Mutational analysis of a nanobody designed against a DUF1801 protein

The target is a DUF1801 domain-containing protein from a Euryarchaeota archaeon.

Target sequence: MKNDKFVFLWSQIVELVKLECEGLNIIREQPGDLRIETLEGRPFVTIRIQRRHVGVYLLPLYYHQHLITKYIDELRKGKTTLYFTQNTNVDEVEIRNLIQNCRTMIGRY

Starting nanobody, numbered sequentially rather than by an antibody scheme: QVQLQESGGGLVQAGGSLRLSCAASGSVSNLKVAGWYRQAPGKQREFVAISLPTTNLYAGSVKGRFTISRDNAKNTVYLQMNSLEPEDTAVYYCNVLVRARIYWGQGTQVTVSA

Predicted starting complex, target first:
Amino acid sequence: MKNDKFVFLWSQIVELVKLECEGLNIIREQPGDLRIETLEGRPFVTIRIQRRHVGVYLLPLYYHQHLITKYIDELRKGKTTLYFTQNTNVDEVEIRNLIQNCRTMIGRY
Amino acid sequence: QVQLQESGGGLVQAGGSLRLSCAASGSVSNLKVAGWYRQAPGKQREFVAISLPTTNLYAGSVKGRFTISRDNAKNTVYLQMNSLEPEDTAVYYCNVLVRARIYWGQGTQVTVSA
């Protein structure tokens, strides 16, 4: 784990994301590293502690960028990665809705 | 809607022990993620320990000396601090994750004299 100061922020984001991931395969879950795949084995979401942020990596977003709201776009670096820092306002509804919408894309990316 | 109250801080000689407590009250049930941070004068707040559902984690500087534990029936988290060193002197803050929100206590002073 690259930076212990983010462990609570990581835990907060993991809790929100996992609420919407019932039935998917958790292939790694350890402090600072959550990885979830579809039942077919495709990456779905990865949440990792990095040196200066918590990264949320969502492969569905590469193919379905229409899912991105203004709030999500402000967190985004590149096509699939959301950056969370200690100063980020963690919006529960926005994050849960994004994950729900990404689930509807399973089989279509 | 969640209130945290730390206790158990104080003055102790190097090599001594203290046990910190953090009681959560209000709209709280089933603490799953709780932890301790500390802030020494003139330094940034730093991670000390966290209790997760499956494991506990410790900062390298306290590993083997500090132990985090929970009493979920009392919604209370503890930090047992053994073999205290002057460098452990700080304000210790507990925090908890409840319904995806992080709550912080007001802190308790720990002072370790040589």

Every structure and every effect on binding described here is predicted by computation, not measured.

(1) L97S replaces a CDR3 leucine with a small polar serine. The starting design has no reliable placement on the target, so no contacts can be assigned to Leu97. The variant ranks lower, and the starting design remains the baseline, the best design so far on which each variant is built. The variant also lacks a reliable placement, leaving the decline structurally unexplained.

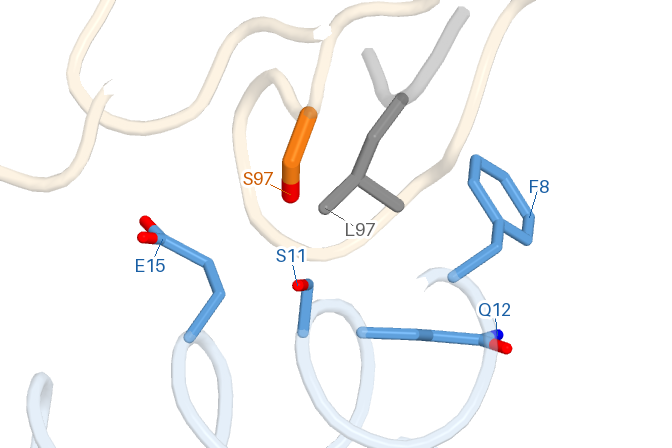
L97S with target Phe8, Ser11, Gln12 and Glu15, showing the old side chain in gray, the new one in orange and target residues in blue. Here and below, any dashes link polar atoms that lie close in one sampled model; the text goes by what most predictions agree on, which may be fewer bonds.

(2) V33T changes a CDR1 valine whose contacts are likewise undefined. The mutation is predicted to be strongly beneficial and sets a new baseline. The nanobody now adopts a well-defined pose, with Thr33 against target Phe8. Threonine keeps the branched shape of valine but trades a methyl for a hydroxyl, which may suit a partly polar surface around the aromatic ring.

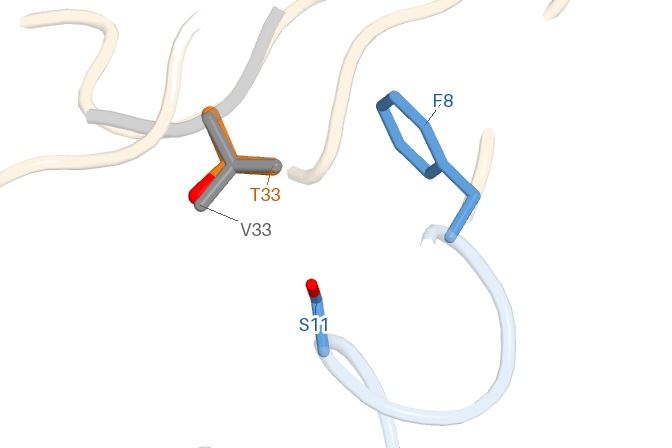
V33T with target Phe8 and Ser11.

(3) T55F+A100G alters two loops. In CDR2, Thr55 grazes target Pro31; in CDR3, Ala100 lies against target Leu16 and forms backbone hydrogen bonds to target Gln12 and Glu15. The variant ranks far lower and is discarded. It can no longer be placed with confidence. Added bulk at position 55 or added flexibility at position 100 could contribute in this background, but their effects are not separated.

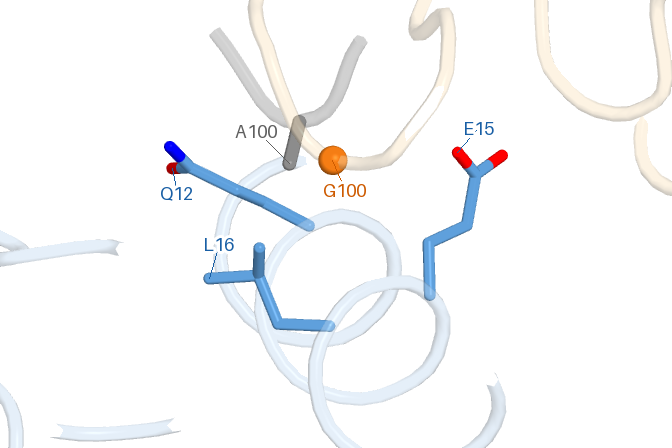
A100G with target Gln12, Glu15 and Leu16.

(4) I50K+A59P changes two CDR2 residues: Ile50, which rests on target Val7 and Phe8, and Ala59, which only brushes target Asp4. The pair is predicted to be strongly deleterious and is not retained. No dependable pose remains. Lysine probably brings a charge onto a hydrophobic patch, and proline may also distort the backbone.

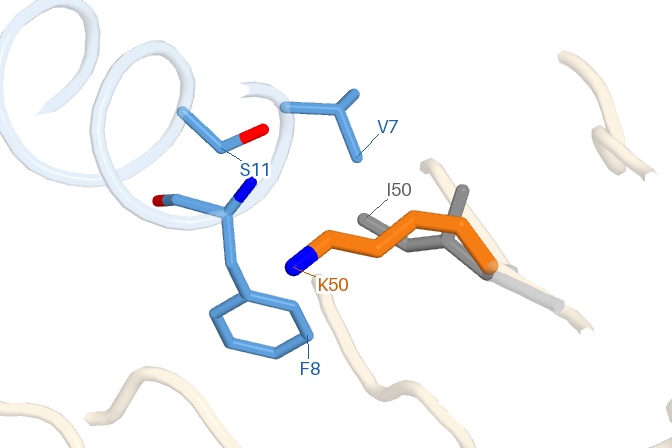
I50K, with the variant laid onto the baseline pose, beside target Val7, Phe8 and Ser11.

(5) K32G+T55F+A100G combines the mutations of variant 3 with removal of the Lys32 side chain in CDR1. Lys32 has no persistent target contact, while Thr55 grazes target Pro31 and Ala100 engages target Gln12, Glu15 and Leu16. This variant ranks higher and becomes the baseline. Phe55 packs against Pro31, Gly100 keeps both backbone hydrogen bonds without the Leu16 contact, and Gly32 lightly touches Glu15. Binder Thr33 gains packing with target Ser11 and a backbone hydrogen bond to Glu15, and binder Leu57 reaches target Val7. Binder Tyr37, Phe47 and Leu52 lose contacts with target Lys5, Val7 and Pro31, respectively. Only K32G distinguishes this design from variant 3, so it accounts for the reversal in this background, perhaps by letting CDR1 settle closer to Glu15.

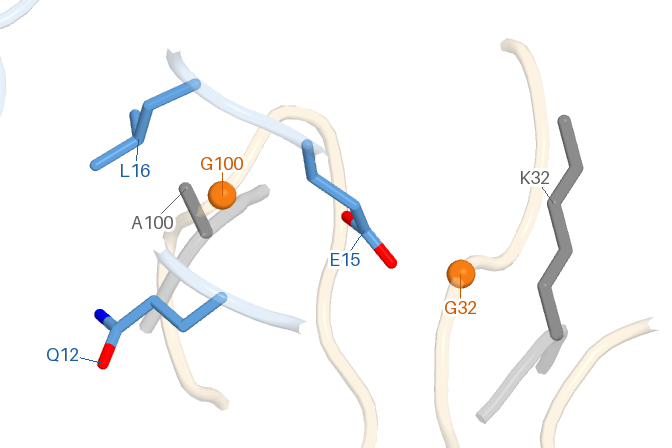
A100G and K32G with target Gln12, Glu15 and Leu16.

(6) V28I+T54G modifies Val28 in CDR1 and Thr54 in CDR2, neither of which contacts the target consistently. The combination is predicted to be beneficial, and both mutations enter the baseline. The new residues make no lasting contact either, but binder Leu52 regains target Pro31. Glycine may ease the CDR2 turn toward that proline, although a contribution from Ile28 cannot be excluded.

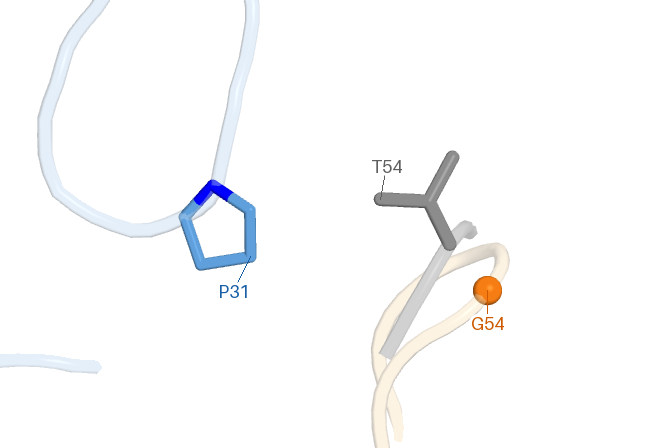
T54G with target Pro31.

(7) R101K exchanges the CDR3 arginine that lies against target Glu92 for lysine. The predicted effect is neutral, so the baseline keeps Arg101. Lys101 makes the same contact, suggesting that either long, positively charged side chain suits this acidic neighbor.

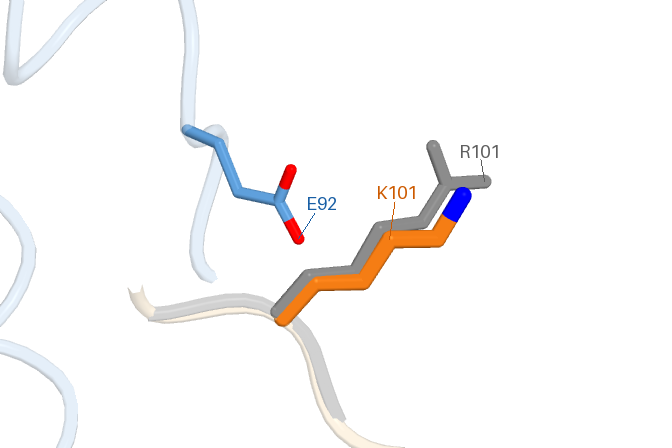
R101K with target Glu92.

(8) L57M+R101K pairs the same exchange beside target Glu92 with a mutation of CDR2 Leu57, which touches target Asp4 and Val7. The variant ranks about level with the baseline and is not adopted. Met57 and Lys101 preserve these contacts. Methionine, nonpolar and similar in size, appears to cover the patch much as leucine does.

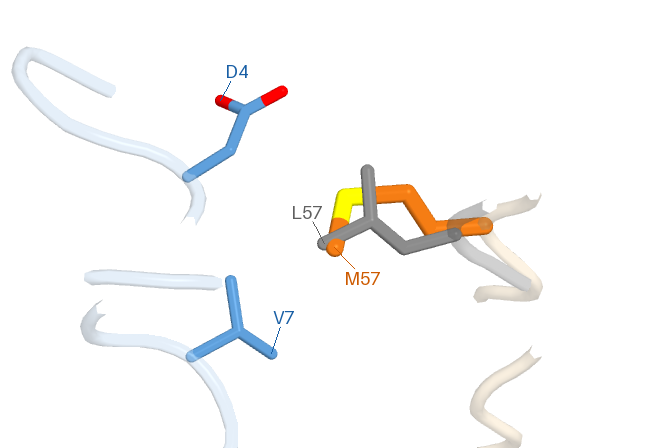
L57M with target Asp4 and Val7.

(9) N56T+L57M+R101K again changes the residues facing target Asp4, Val7 and Glu92, and also replaces CDR2 Asn56, which has no stable target partner. The set is predicted to be neutral, leaving the baseline unchanged. Thr56 stays off the interface, Met57 keeps both contacts, and Lys101 now only skims Glu92. Binder Leu52 trades target Val7 and Pro31 for Trp10, so small gains and losses may cancel.

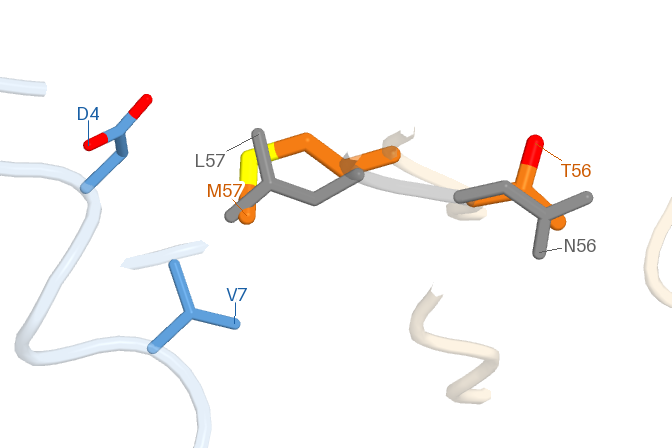
L57M and N56T with target Asp4 and Val7.

(10) L97I+R101P alters CDR3 at Leu97, which sits among target Phe8, Ser11, Gln12 and Glu15, and at Arg101, next to target Glu92. The variant ranks far lower and is dropped. Both new residues keep the same partners, but binder Gly100 loses its backbone hydrogen bond to Glu15 and binder Phe55 loses contact with target Met1. Proline may constrain the backbone next to Gly100, or the branching of isoleucine may shift the loop; neither is tested alone.

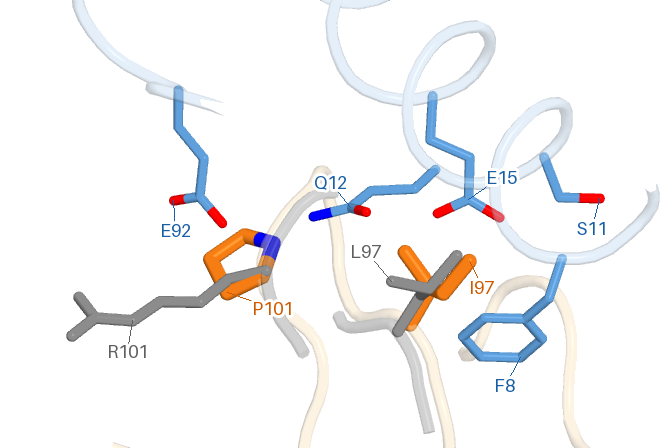
L97I and R101P with target Phe8, Ser11, Gln12, Glu15 and Glu92.

(11) L52F+G100M enlarges two binder residues. Leu52 contacts target Val7 and Pro31, and Gly100 forms backbone hydrogen bonds to target Gln12 and Glu15. The predicted effect is strongly deleterious, and the baseline stands. The nanobody has no well-defined position on the target, plausibly because one or both larger side chains crowd a closely fitted site.

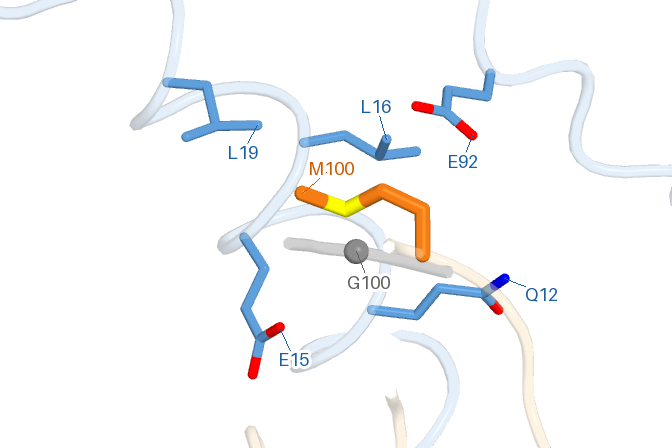
G100M with target Gln12, Glu15, Leu16, Leu19 and Glu92.

(12) L31I+L57M makes conservative changes at CDR1 Leu31, which lacks a regular target contact, and at Leu57, which meets target Asp4 and Val7. The ranking is essentially unchanged, and neither mutation is kept. Ile31 gains no partner and Met57 again reproduces the leucine contacts, consistent with an undisturbed interface.

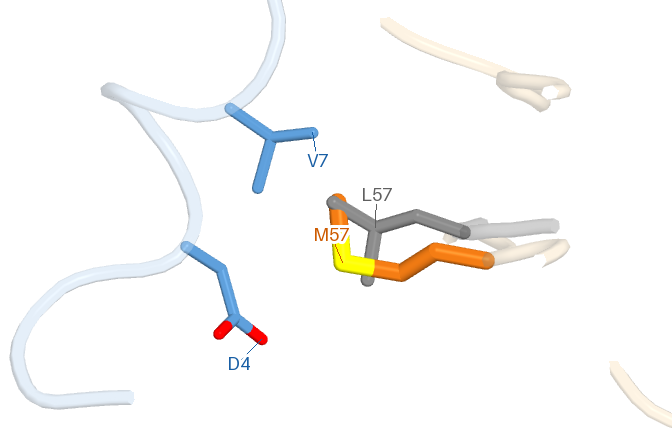
L57M beside target Asp4 and Val7.

(13) G100Y places an aromatic side chain on the CDR3 residue whose backbone bonds to target Gln12 and Glu15. This single mutation is predicted to be strongly deleterious, so Gly100 stays. Tyr100 reaches target Leu16, Leu19 and Glu92 and keeps the bond to Gln12, but loses the one to Glu15. Binder Thr33 also loses its Glu15 bond and its packing with target Ser11. Binder Phe55 leaves target Met1, while binder Leu57 and Phe47 pick up target Met1 and Asp4, respectively. The ring probably pushes the loops away from Glu15, at a cost the added packing does not repay.

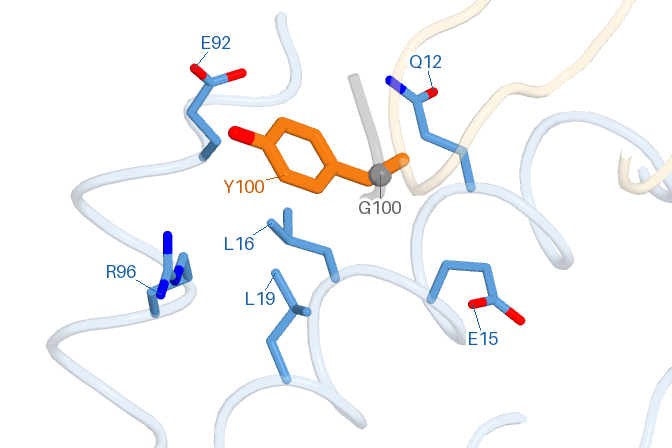
G100Y with target Gln12, Glu15, Leu16, Leu19, Glu92 and Arg96.

(14) S29D introduces a negative charge at CDR1 Ser29, which makes no sustained contact with the target. The mutation is predicted to be neutral and is not carried forward. Asp29 also finds no partner, and its charge is presumably accommodated by solvent.

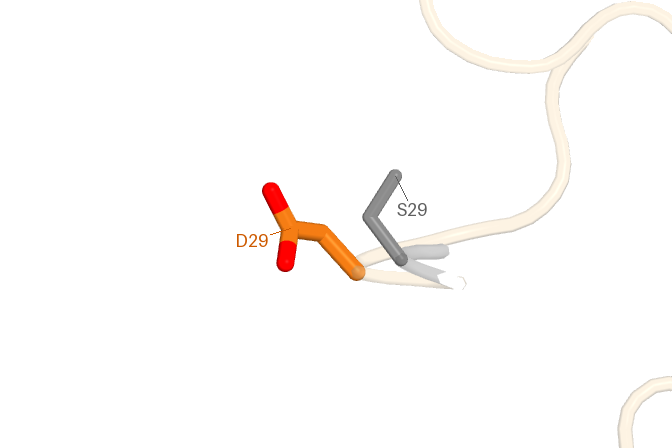
S29D, with no target residue near enough to be drawn.

(15) L52M+L97F+R101N changes three interface residues. Leu52 touches target Val7 and Pro31; Leu97 touches target Phe8, Ser11, Gln12 and Glu15; and Arg101 touches target Glu92. The variant ranks far below the baseline and is set aside. The pose shifts: Met52 moves to target Trp10, Phe97 retains only Gln12 and Glu15, and Asn101 disengages. Binder Phe55 trades target Met1 for Glu29 and Gln30, and binder Tyr37 meets Phe8, while binder Leu57 and Arg99 lose target Asp4 and Leu19, respectively. Phenylalanine may be too large for the Leu97 site, though the other mutations could also drive the shift.

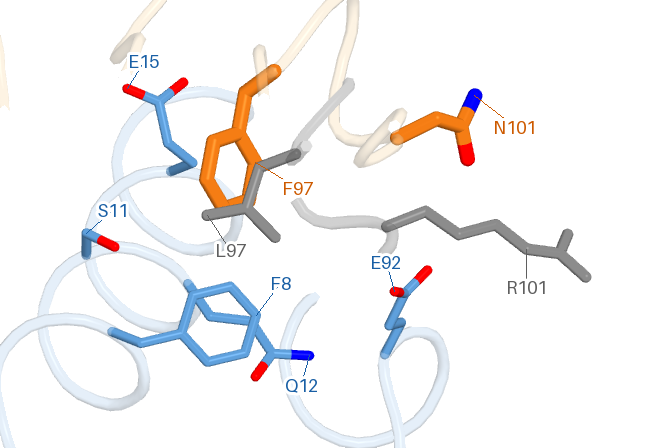
L97F and R101N with target Phe8, Ser11, Gln12, Glu15 and Glu92.

(16) N30R+L57M replaces CDR1 Asn30, which has no consistent target contact, together with Leu57, the partner of target Asp4 and Val7. The variant ranks about the same as the baseline, which is retained. Met57 holds both contacts and Arg30 forms no lasting ones, so the added positive charge appears to contribute little.

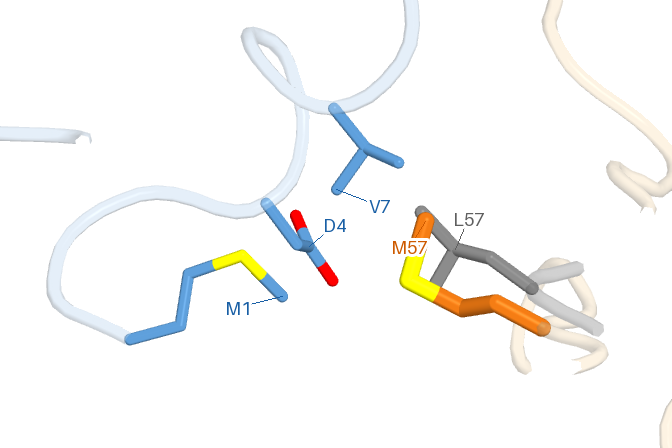
L57M with target Met1, Asp4 and Val7.

The best design overall is variant 6, which carries V28I+K32G+V33T+T54G+T55F+A100G. It ranks far higher than the starting nanobody, and its interface is predicted with confidence.

Final sequence: QVQLQESGGGLVQAGGSLRLSCAASGSISNLGTAGWYRQAPGKQREFVAISLPGFNLYAGSVKGRFTISRDNAKNTVYLQMNSLEPEDTAVYYCNVLVRGRIYWGQGTQVTVSA

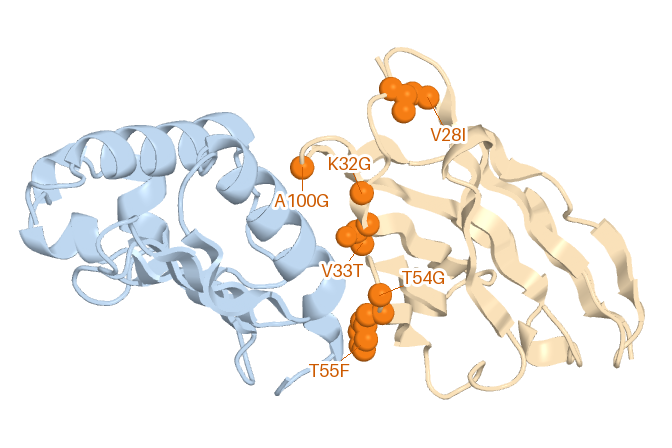
The final complex, with the target in pale blue, the binder in pale orange and side chains that differ from the start as orange spheres.

The predictions favor a binder that covers the helical target surface around Val7 and Phe8 with mostly nonpolar side chains and offers hydrogen bonds to target Ser11, Gln12 and Glu15. Binder Thr33, Ile50, Asn95, Leu97 and Ile102 surround Phe8. Position 33 favors threonine over valine, and in the final model it hydrogen-bonds to Ser11 and makes a backbone bond to Glu15. Position 100 favors a small residue that preserves the backbone bonds to Gln12 and Glu15. Glycine there and phenylalanine at position 55, against target Met1 and Pro31, are favored as a pair only when Gly32 accompanies them.

Around this core, the models favor medium-sized hydrophobic residues in CDR2: Leu52 against target Val7 and Pro31, and leucine or methionine at position 57 against target Asp4 and Val7. Arginine or lysine suits position 101 beside target Glu92. Binder Arg99 contacts target Leu19 but lies near the like charge of target Arg96, an arrangement no variant tests. The substitutions tried at binder positions 29, 30, 31 and 56 make little difference.

The clearest feature to avoid is a bulky residue at position 100. Charge at position 50, proline at 59 or 101, an aromatic ring at 52 and replacement of Leu97 also appear disfavored, although most of that evidence comes from combined mutations.